Engineer: A leucine in a loop of our target, ACP phosphodiesterase from Bacteroidota, touches two helices of the starting minibinder at once.

The target is: MNLLAHAYLSFRQPELLVGNMISDFVKGRKRFDFPDGIQKGIALHRAIDSFTDEHLVNIEAKRIFKPAVGLYGAAFLDVAYDHFLAADNLAFPAGSLPDFTQWVYKTIGGYQHHFPESFAGMYPYMREQDWLSNYQFRWGIEKSMQGLVRRARYLEDAKPAFDAFEANIEQLQNAYHRFFPELLLFVTNYYRNHLISSPGMPS

The starting binder is: MEELRKLAKEVLEVIKKYDPDTYEKFSAAFDRIDDEDNEDAFFLLIRAFLRMLGGKSDDEEIQKLQARYKELVKEYNRRKR

Modelled complex:
């Protein structure tokens, strides 16, 4: 999943949110350098990504991007899903998306001393340009895909991937609606089993 | 919190009506957290339940459940500000 989905799936708990947002920039054993709540957020992020990447709906849907981006298809599908999440009136009823995204930026901003260098570099731009809210717009998705291309070793242009997104938007939206409820169930079970089951943990 | 549990159960009964096979998954997820006090976990479940019913939004019963959910989310967000 992409940045908005990981933020959305953090149970409004600041350290889970931080861990979920920074996980892609935390290498190997470095995850143990963080507070327990942030470590749990990193674990949650990786569980979300494993569930997402293995899901049959997504294995099929990422094929939409394969002609444009090859093995990067899953990453572009994740960006596409943040578009549908940002526009989802059940996830973000009437005007609540901007309130949620500002809360995210403010909350993680209190943890900047824990940011990996690459995330620390992107955070001011994410906040100032409101990336998470702008996923509701096609131009915001186009910009996010341009960012993926800049980081990819074998990609030169985001336009083929963005054209594939626009040409197949109904199929991608249908895949989101089939997948996202199952992700929500997975994450609530994960929360119950791994994130709150700590008898004797200090308050 | 009682309102959230009641809403979740009512949505589950509607899911059972329209999609009995999916009901089993959603019922199992609810059973694992039914006695949980965490409001965020219940809101996440109810979002999942309502999303599964989204293609049937013409149904008056489903529209009423969605409206109740949105009011509870609005009040929850106000308390968390």
């Amino acid at each position: 999943m992409n940045l908005l989905a990981h933020a959305y799936l953090s149970f409004r708990q600041p350290e889970l949110l931080v861990g979920n947002m920074i996980s892609d920039f935390v290498k190997g054993r470095k995850r143990f350098d963080f507070p327990d709540g942030i470590q749990k957020g990193i674990a949650l992020h990786r569980a979300i990504d494993s569930f997402t990447d293995e899901h049959l709906v997504n294995i099929e849907a990422k094929r939409i991007f394969k002609p444009a981006v090859g093995l990067y298809g899953a990453a572009f599908l994740d960006v596409a899903y943040d578009h549908f999440l940002a526009a989802d009136n059940l996830a973000f009823p009437a005007g609540s998306l901007p309130d949620f995204t500002q809360w995210v930026y403010k909350t993680i901003g209190g943890y900047q001393h824990h940011f990996p260098e690459s995330f620390a570099g992107m955070y001011p731009y994410m906040r100032e340009q409101d990336w998470l809210s702008n996923y509701q717009f096609r131009w915001g998705i186009e910009k996010s895909m341009q960012g993926l291309v800049r980081r990819a070793r074998y990609l030169e242009d985001a336009k083929p991937a963005f054209d594939a997104f626009e040409a197949n938007i109904e199929q991608l939206q249908n895949a989101y609606h089939r997948f996202f409820p199952e992700l929500l169930l997975f994450v609530t079970n994960y929360y119950r089993n791994h994130l709150i089951s700590s008898p004797g943990m200090p308050s | 919190m009682e309102e959230l549990r009641k809403l979740a159960k009512e949505v589950l009964e509607v899911i059972k009506k329209y999609d009995p096979d999916t009901y089993e998954k959603f019922s199992a997820a609810f059973d694992r957290i039914d006695d949980e006090d965490n409001e965020d976990a219940f809101f996440l479940l109810i979002r999942a339940f309502l999303r599964m019913l989204g293609g049937k939004s013409d149904d008056e019963e489903i529209q009423k459940l969605q409206a109740r959910y949105k009011e509870l989310v609005k009040e929850y967000n106000r308390r968390k500000r």

Analyst: That leucine is the target's L90. Every structure and change in binding here is computed, and none is measured.

Engineer: The first step changes the binder's helix 3: A to K at position 41 and L to G at position 44. A41 rests against the target's Y191, and L44 against its Y8 and F11. Does the variant bind more tightly?

Analyst: No, predicted binding is far weaker, so the starting design remains the incumbent, our best so far. No reliable bound arrangement emerges. Lysine brings charge to an aromatic surface, while glycine removes a hydrophobic side chain and can destabilize a helix. Either could be responsible.

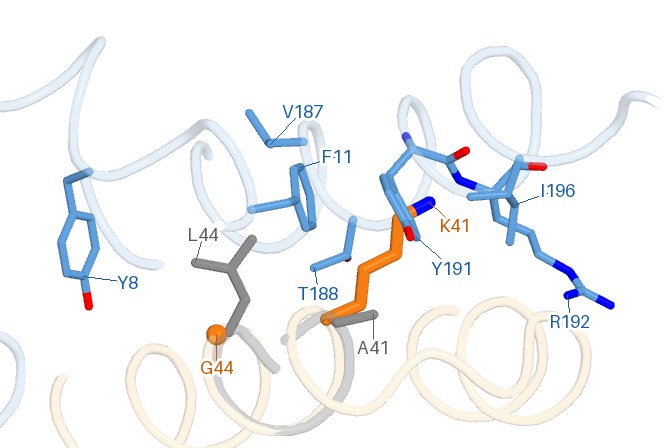
A41K and L44G laid onto the earlier pose near target Y8, F11 and Y191, with old side chains gray, new ones orange and target residues blue. These views use one predicted model apiece and draw its polar contacts as dashes; the text goes by what most predictions agree on, which may be fewer bonds.

Engineer: Briefly: F to L at position 26, in helix 2, where the ring meets the target's L185?

Analyst: It improves predicted binding and joins the incumbent. Leucine keeps that contact, while the binder's L44 gains the target's L9. A smaller side chain may let the helices settle differently.

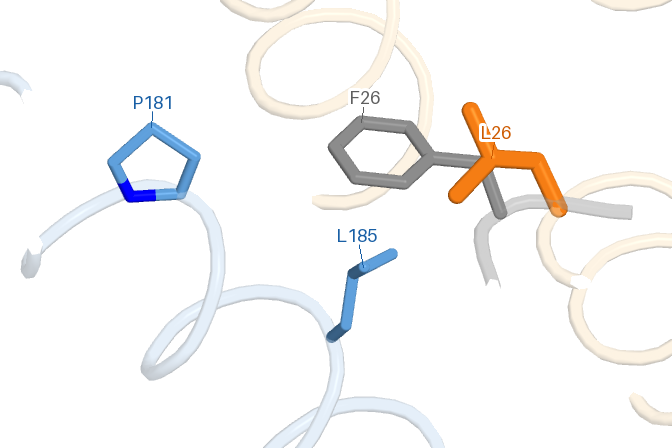
F26L beside target P181 and L185.

Engineer: Before I order Q to N at position 66, in helix 4, does it hurt? Q66 lies against the target's L90.

Analyst: Yes, predicted binding suffers. Asparagine, one carbon shorter, only grazes L90, and the binder's K70 loses that leucine too. Reach probably matters here.

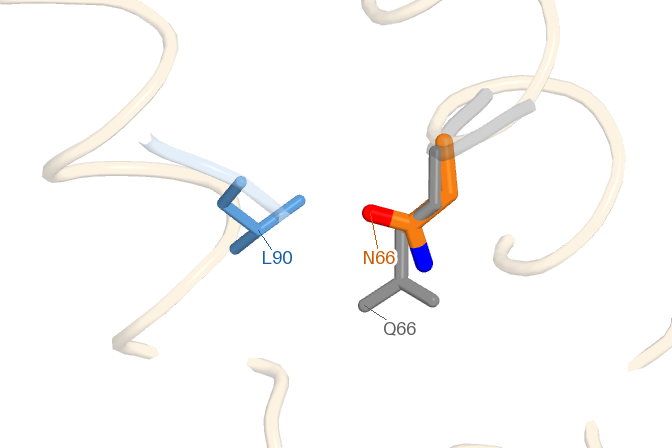
Q66N beside target L90.

Engineer: Take A to R at position 41 with K to V at position 70. A41 touches the target's F11 and Y191, and K70 its N89, L90 and P93. Would the binder lose grip?

Analyst: Yes, its predicted grip loosens sharply, leaving no dependable pose. A positive charge at 41 is again a suspect, but valine also shortens the reach at 70 and suits helices poorly.

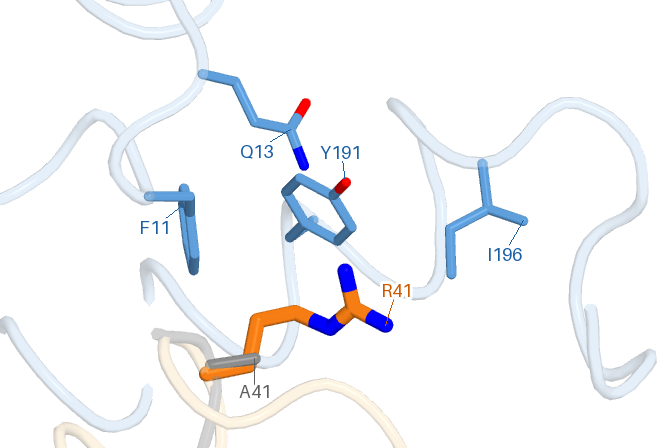
A41R near target F11, Q13, Y191 and I196.

Engineer: L45, in helix 3, only brushes the target's L185 and T188. Does L to W at position 45 bind more tightly than the incumbent?

Analyst: No, modelled binding is weaker. Tryptophan merely skims T188, while the binder's R32 loses hydrogen bonds and sits near the target's like-charged R192. The bulk seems to disturb neighbors without adding useful contact.

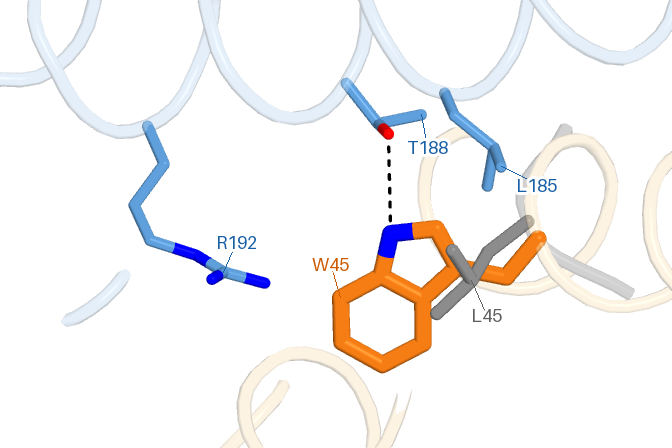
W replacing L45 near target L185, T188 and R192.

Engineer: The binder's last residue forms a salt bridge with the target's D99. What does R to M at position 81 do?

Analyst: It impairs predicted binding. Methionine touches D99 and W103, but that apparently cannot make up for the lost charge pair.

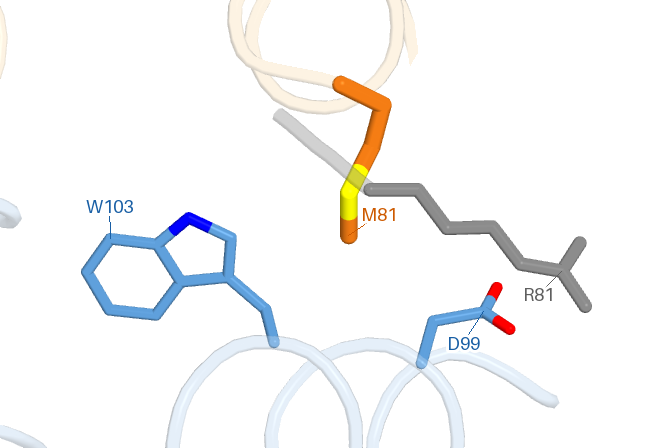
R81M beside target D99 and W103.

Engineer: Next, in helix 4, N to H at position 77 and K to N at position 80. N77 hydrogen-bonds to the target's R12 and touches S96, while K80 leans on R12. Does the pair hurt?

Analyst: No, it helps greatly in the prediction, and both edits enter the incumbent. H77 keeps the R12 bond, adds one to the backbone of A91, and nestles against F92, S96 and F100. N80 makes a backbone hydrogen bond with R12. A ring that also hydrogen-bonds plausibly suits this partly aromatic patch, though removing a positive charge beside R12 may help too.

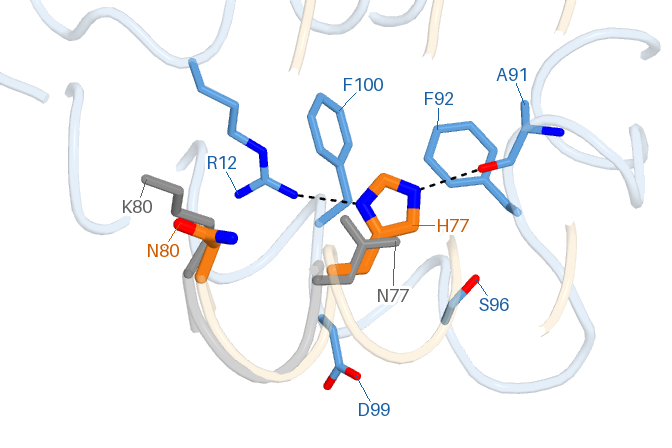
N77H and K80N among target R12, A91, F92, S96 and F100.

Engineer: Would N to M at position 38 with R to Y at position 81 lose grip? The binder's loop residue N38 hydrogen-bonds to the target's Y191, and R81 pairs with D99.

Analyst: Yes, the computed grip loosens greatly. M38 touches Y191, R192 and I196, and Y81 touches R12, D99, F100 and W103. But both original polar links vanish, as does the H77 bond to R12. Broader contact seems a poor trade for them.

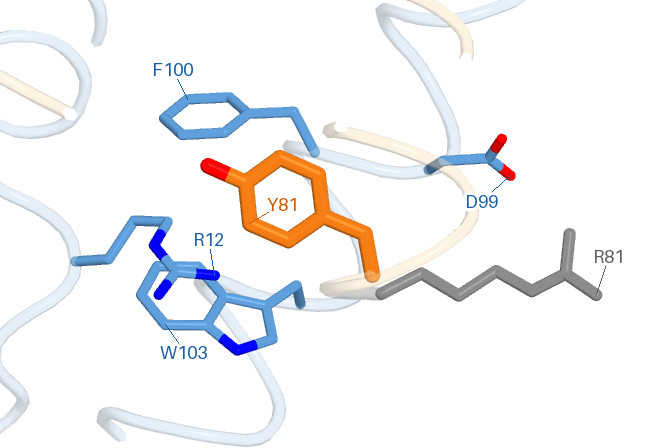
R81Y near target R12, D99, F100 and W103.

Engineer: Now L to K at position 26 and A to F at position 41. L26 meets the target's L185, and A41 its F11. Is binding tighter?

Analyst: Yes, it is predicted to be tighter, and both edits are carried forward. K26 only grazes E182 and L185, whereas F41 lies against T188, Y191 and R192. The ring probably covers surface that alanine leaves open, although the pairing prevents firm credit.

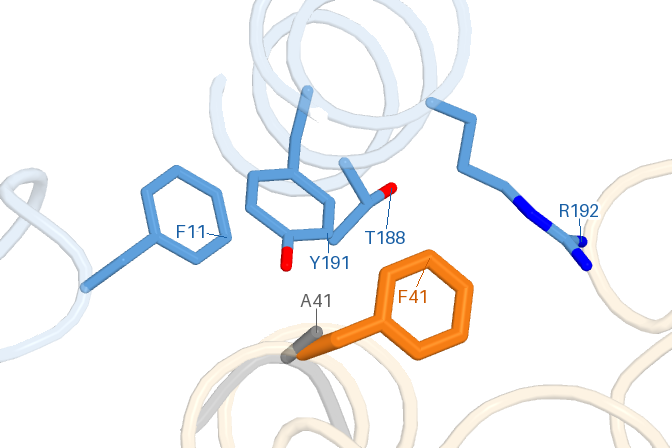
A41F among target F11, T188, Y191 and R192.

Engineer: In helix 3, R47 and R51 both form salt bridges with the target's D88. R47 also bonds to Y176 and touches L90, A91, F180 and L184; R51 touches H177 and P181. What about R to I at position 47 with R to K at position 51?

Analyst: That improves predicted binding and becomes the incumbent. I47 sits against L90, A91 and L184, while K51 keeps a D88 bridge and touches F180 and P181. Perhaps one positive partner satisfies D88, and the hydrophobic patch beside it prefers an uncharged neighbor.

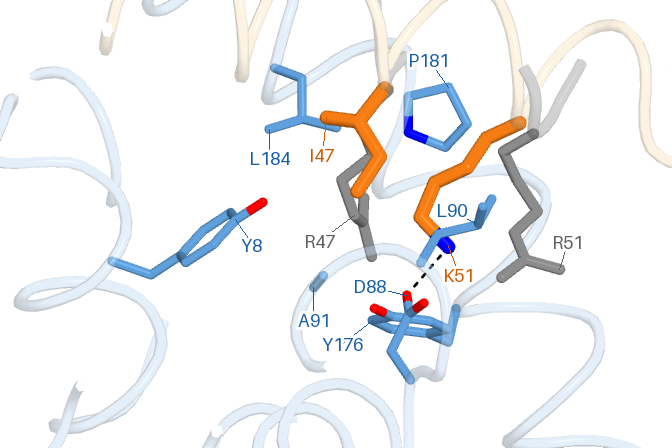
R47I and R51K near target D88, L90, A91, P181 and L184.

Engineer: Does it hurt to order A to H at position 29 with D to S at position 40? A29, in helix 2, has a backbone hydrogen bond with the target's R192. D40, in helix 3, touches F11 and R12.

Analyst: No, the prediction is essentially neutral, so the incumbent stays. H29 adds contact with L185 and a hydrogen bond to N189, to no evident benefit. S40 keeps the same neighbors.

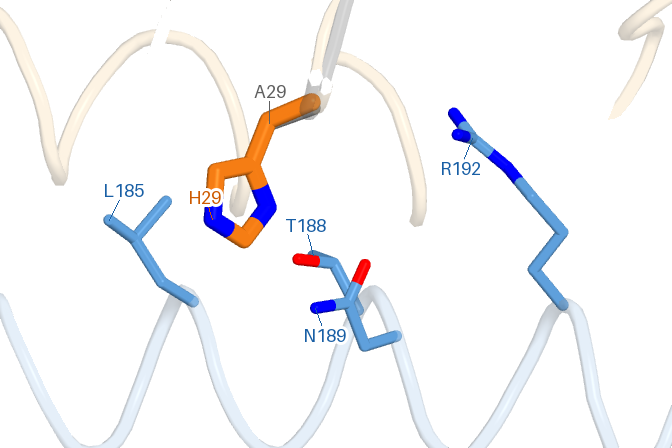
A29H near target L185, N189 and R192.

Engineer: Pair A to H at position 29 with L to I at position 50 instead. A29 has that R192 bond, and L50, in helix 3, scarcely reaches the target's L90. Any loss of grip?

Analyst: No, the modelled grip stays about the same. H29 again meets L185 and N189, this time without the R192 bond, and I50 closes on L90. The changes may be too small to matter, or may cancel.

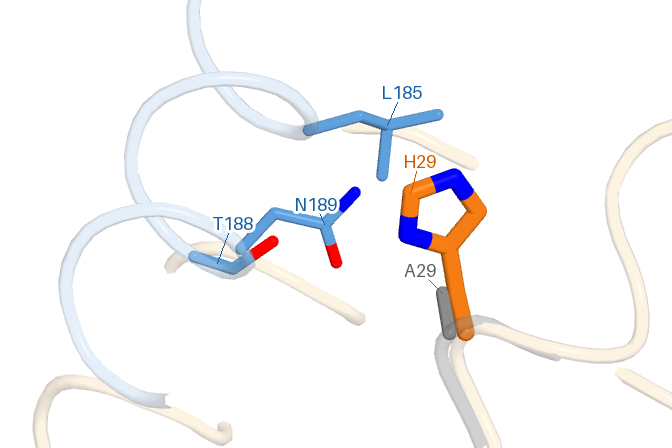
A29H beside target L185, T188 and N189.

Engineer: Does D to S at position 40 with G to R at position 54 bind more tightly? D40 touches the target's F11 and R12, while G54, in helix 3, has no lasting partner.

Analyst: No, predicted binding is essentially unchanged. S40 keeps those contacts and R54 reaches H177. The charge at 40 looks dispensable.

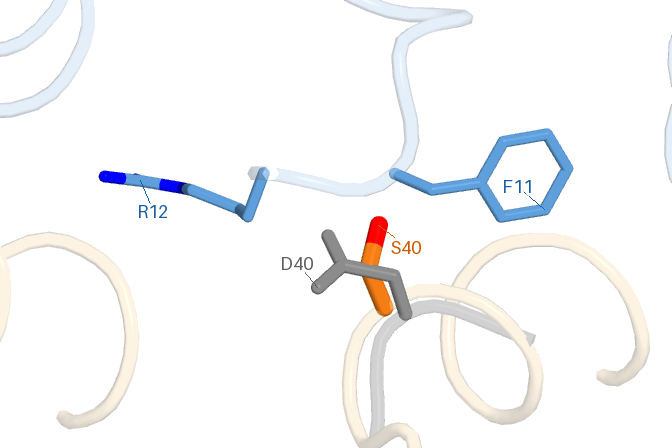
D40S beside target F11 and R12.

Engineer: Briefly: L to I at position 50 with K to Q at position 70? L50 grazes the target's L90, and K70 lies along N89, L90 and P93.

Analyst: No appreciable effect is predicted. I50 meets L90, while Q70 retains L90 and P93 and hydrogen-bonds to the backbone of N89. Length may count for more than charge at 70.

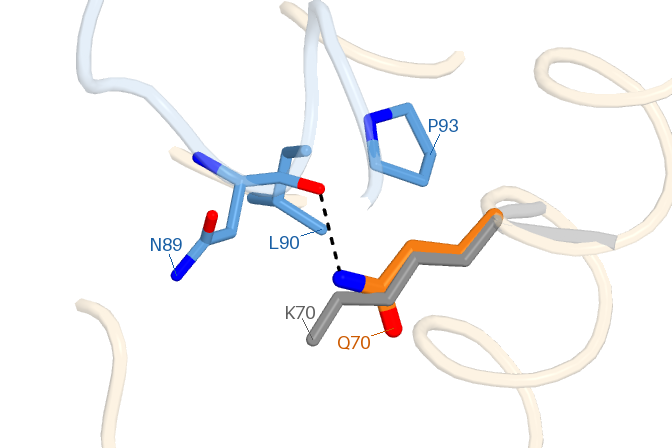
K70Q beside target N89, L90 and P93.

Engineer: Consider F to A at position 41 and L to A at position 44. F41 covers the target's T188, Y191 and R192, and L44 its Y8, L9, F11 and L184. Does that hurt?

Analyst: Yes, computed binding suffers. A41 touches only F11, and A44 hardly reaches L184 and T188. Losing hydrophobic bulk is the likely cause, though the two shares cannot be separated.

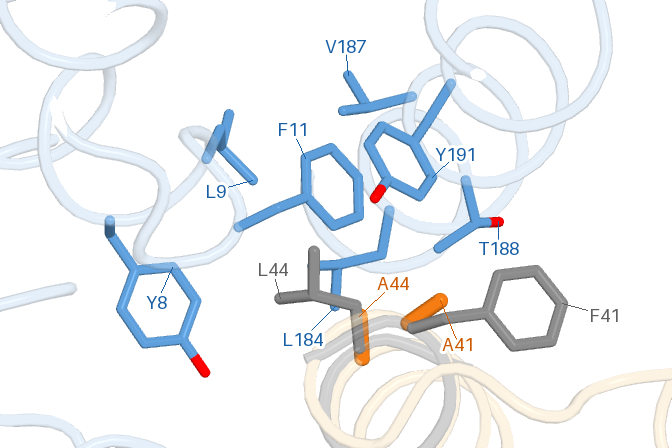
F41A and L44A near target Y8, F11, L184, T188 and Y191.

Engineer: Would L to I at position 50 alone lose grip, given the leucine's faint contact with the target's L90?

Analyst: No, the expected grip holds about level. Isoleucine makes fuller contact with L90, but evidently either isomer serves.

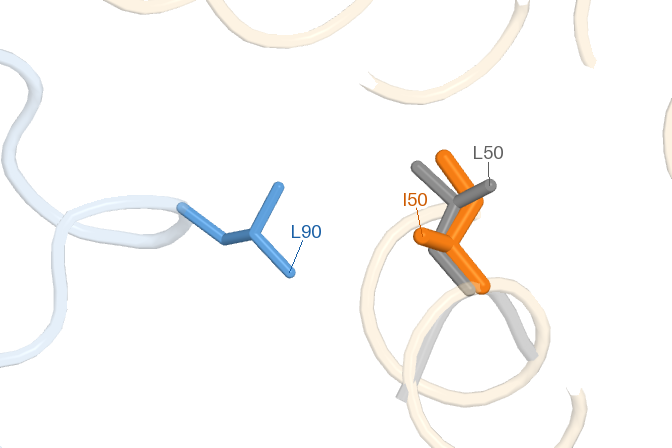
L50I beside target L90.

Engineer: Is binding tighter with I to L at position 47 and F to M at position 49? I47 touches the target's L90, A91 and L184, and F49, also in helix 3, its L185.

Analyst: No, it is essentially unchanged in the prediction. L47 keeps those partners and adds Y8, while M49 has no stable contact. Both may be tolerated, or a gain may offset a loss.

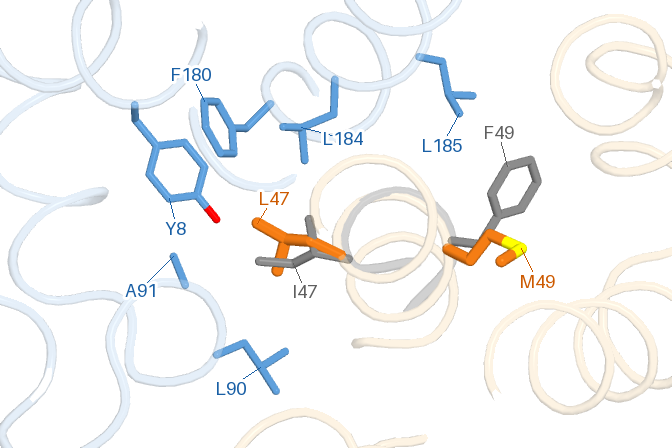
I47L and F49M near target Y8, L90, A91, L184 and L185.

Engineer: And K to R at position 26 with R to K at position 78? K26 rests on the target's L185, and R78, in helix 4, just brushes D99.

Analyst: No real effect on predicted binding. R26 and K78 keep the same contacts, as one might expect when charge is conserved.

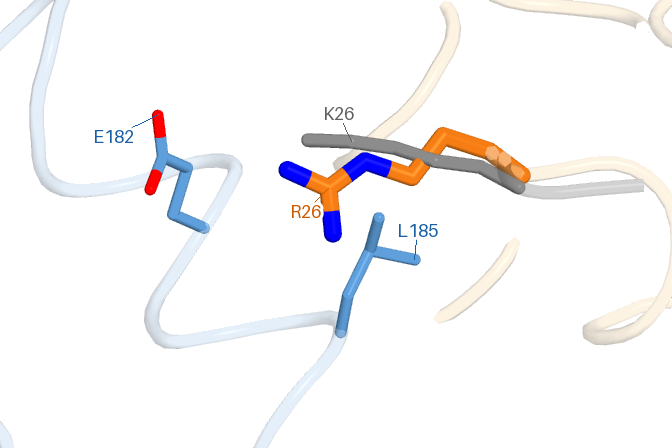
K26R beside target E182 and L185.

Engineer: Which design is best overall?

Analyst: The incumbent from the tenth step, predicted to bind far better than the start, with a confidently modelled interface. It carries K26, F41, I47, K51, H77 and N80.

Its sequence is: MEELRKLAKEVLEVIKKYDPDTYEKKSAAFDRIDDEDNEDFFFLLIIAFLKMLGGKSDDEEIQKLQARYKELVKEYHRRNR

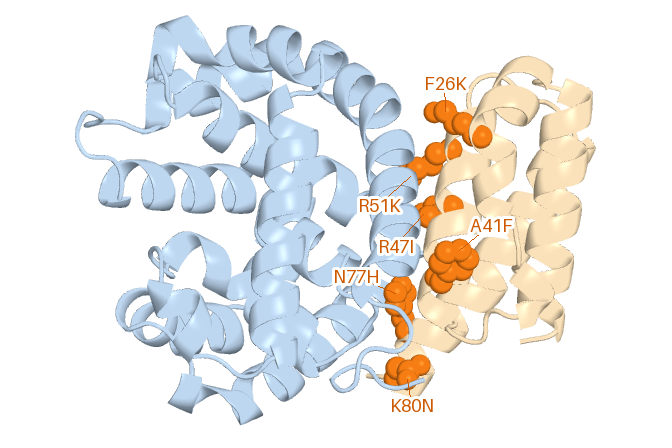
The whole final complex, with the target pale blue, the binder pale orange and side chains that differ from the start as orange spheres.

Engineer: So what does this target want from a binder?

Analyst: The predictions favor a hydrophobic face on helix 3: an aromatic ring at 41 against the target's Y191, leucine at 44 against Y8, L9, F11 and L184, and isoleucine or leucine at 47 beside L90. Around that face they favor polar anchors: N38 for the target's Y191, K51 for D88, H77 for R12 and the A91 backbone, and R81 for D99. Long side chains at 66 and 70 suit the L90 loop. Several of these preferences rest on paired edits, while positions 29, 40 and 50 look tolerant.

They disfavor phenylalanine at 26, tryptophan at 45, shortening Q66 and trading away the R81 salt bridge. With less certainty, they also warn against a positive charge at 41 and a tiny side chain at 44.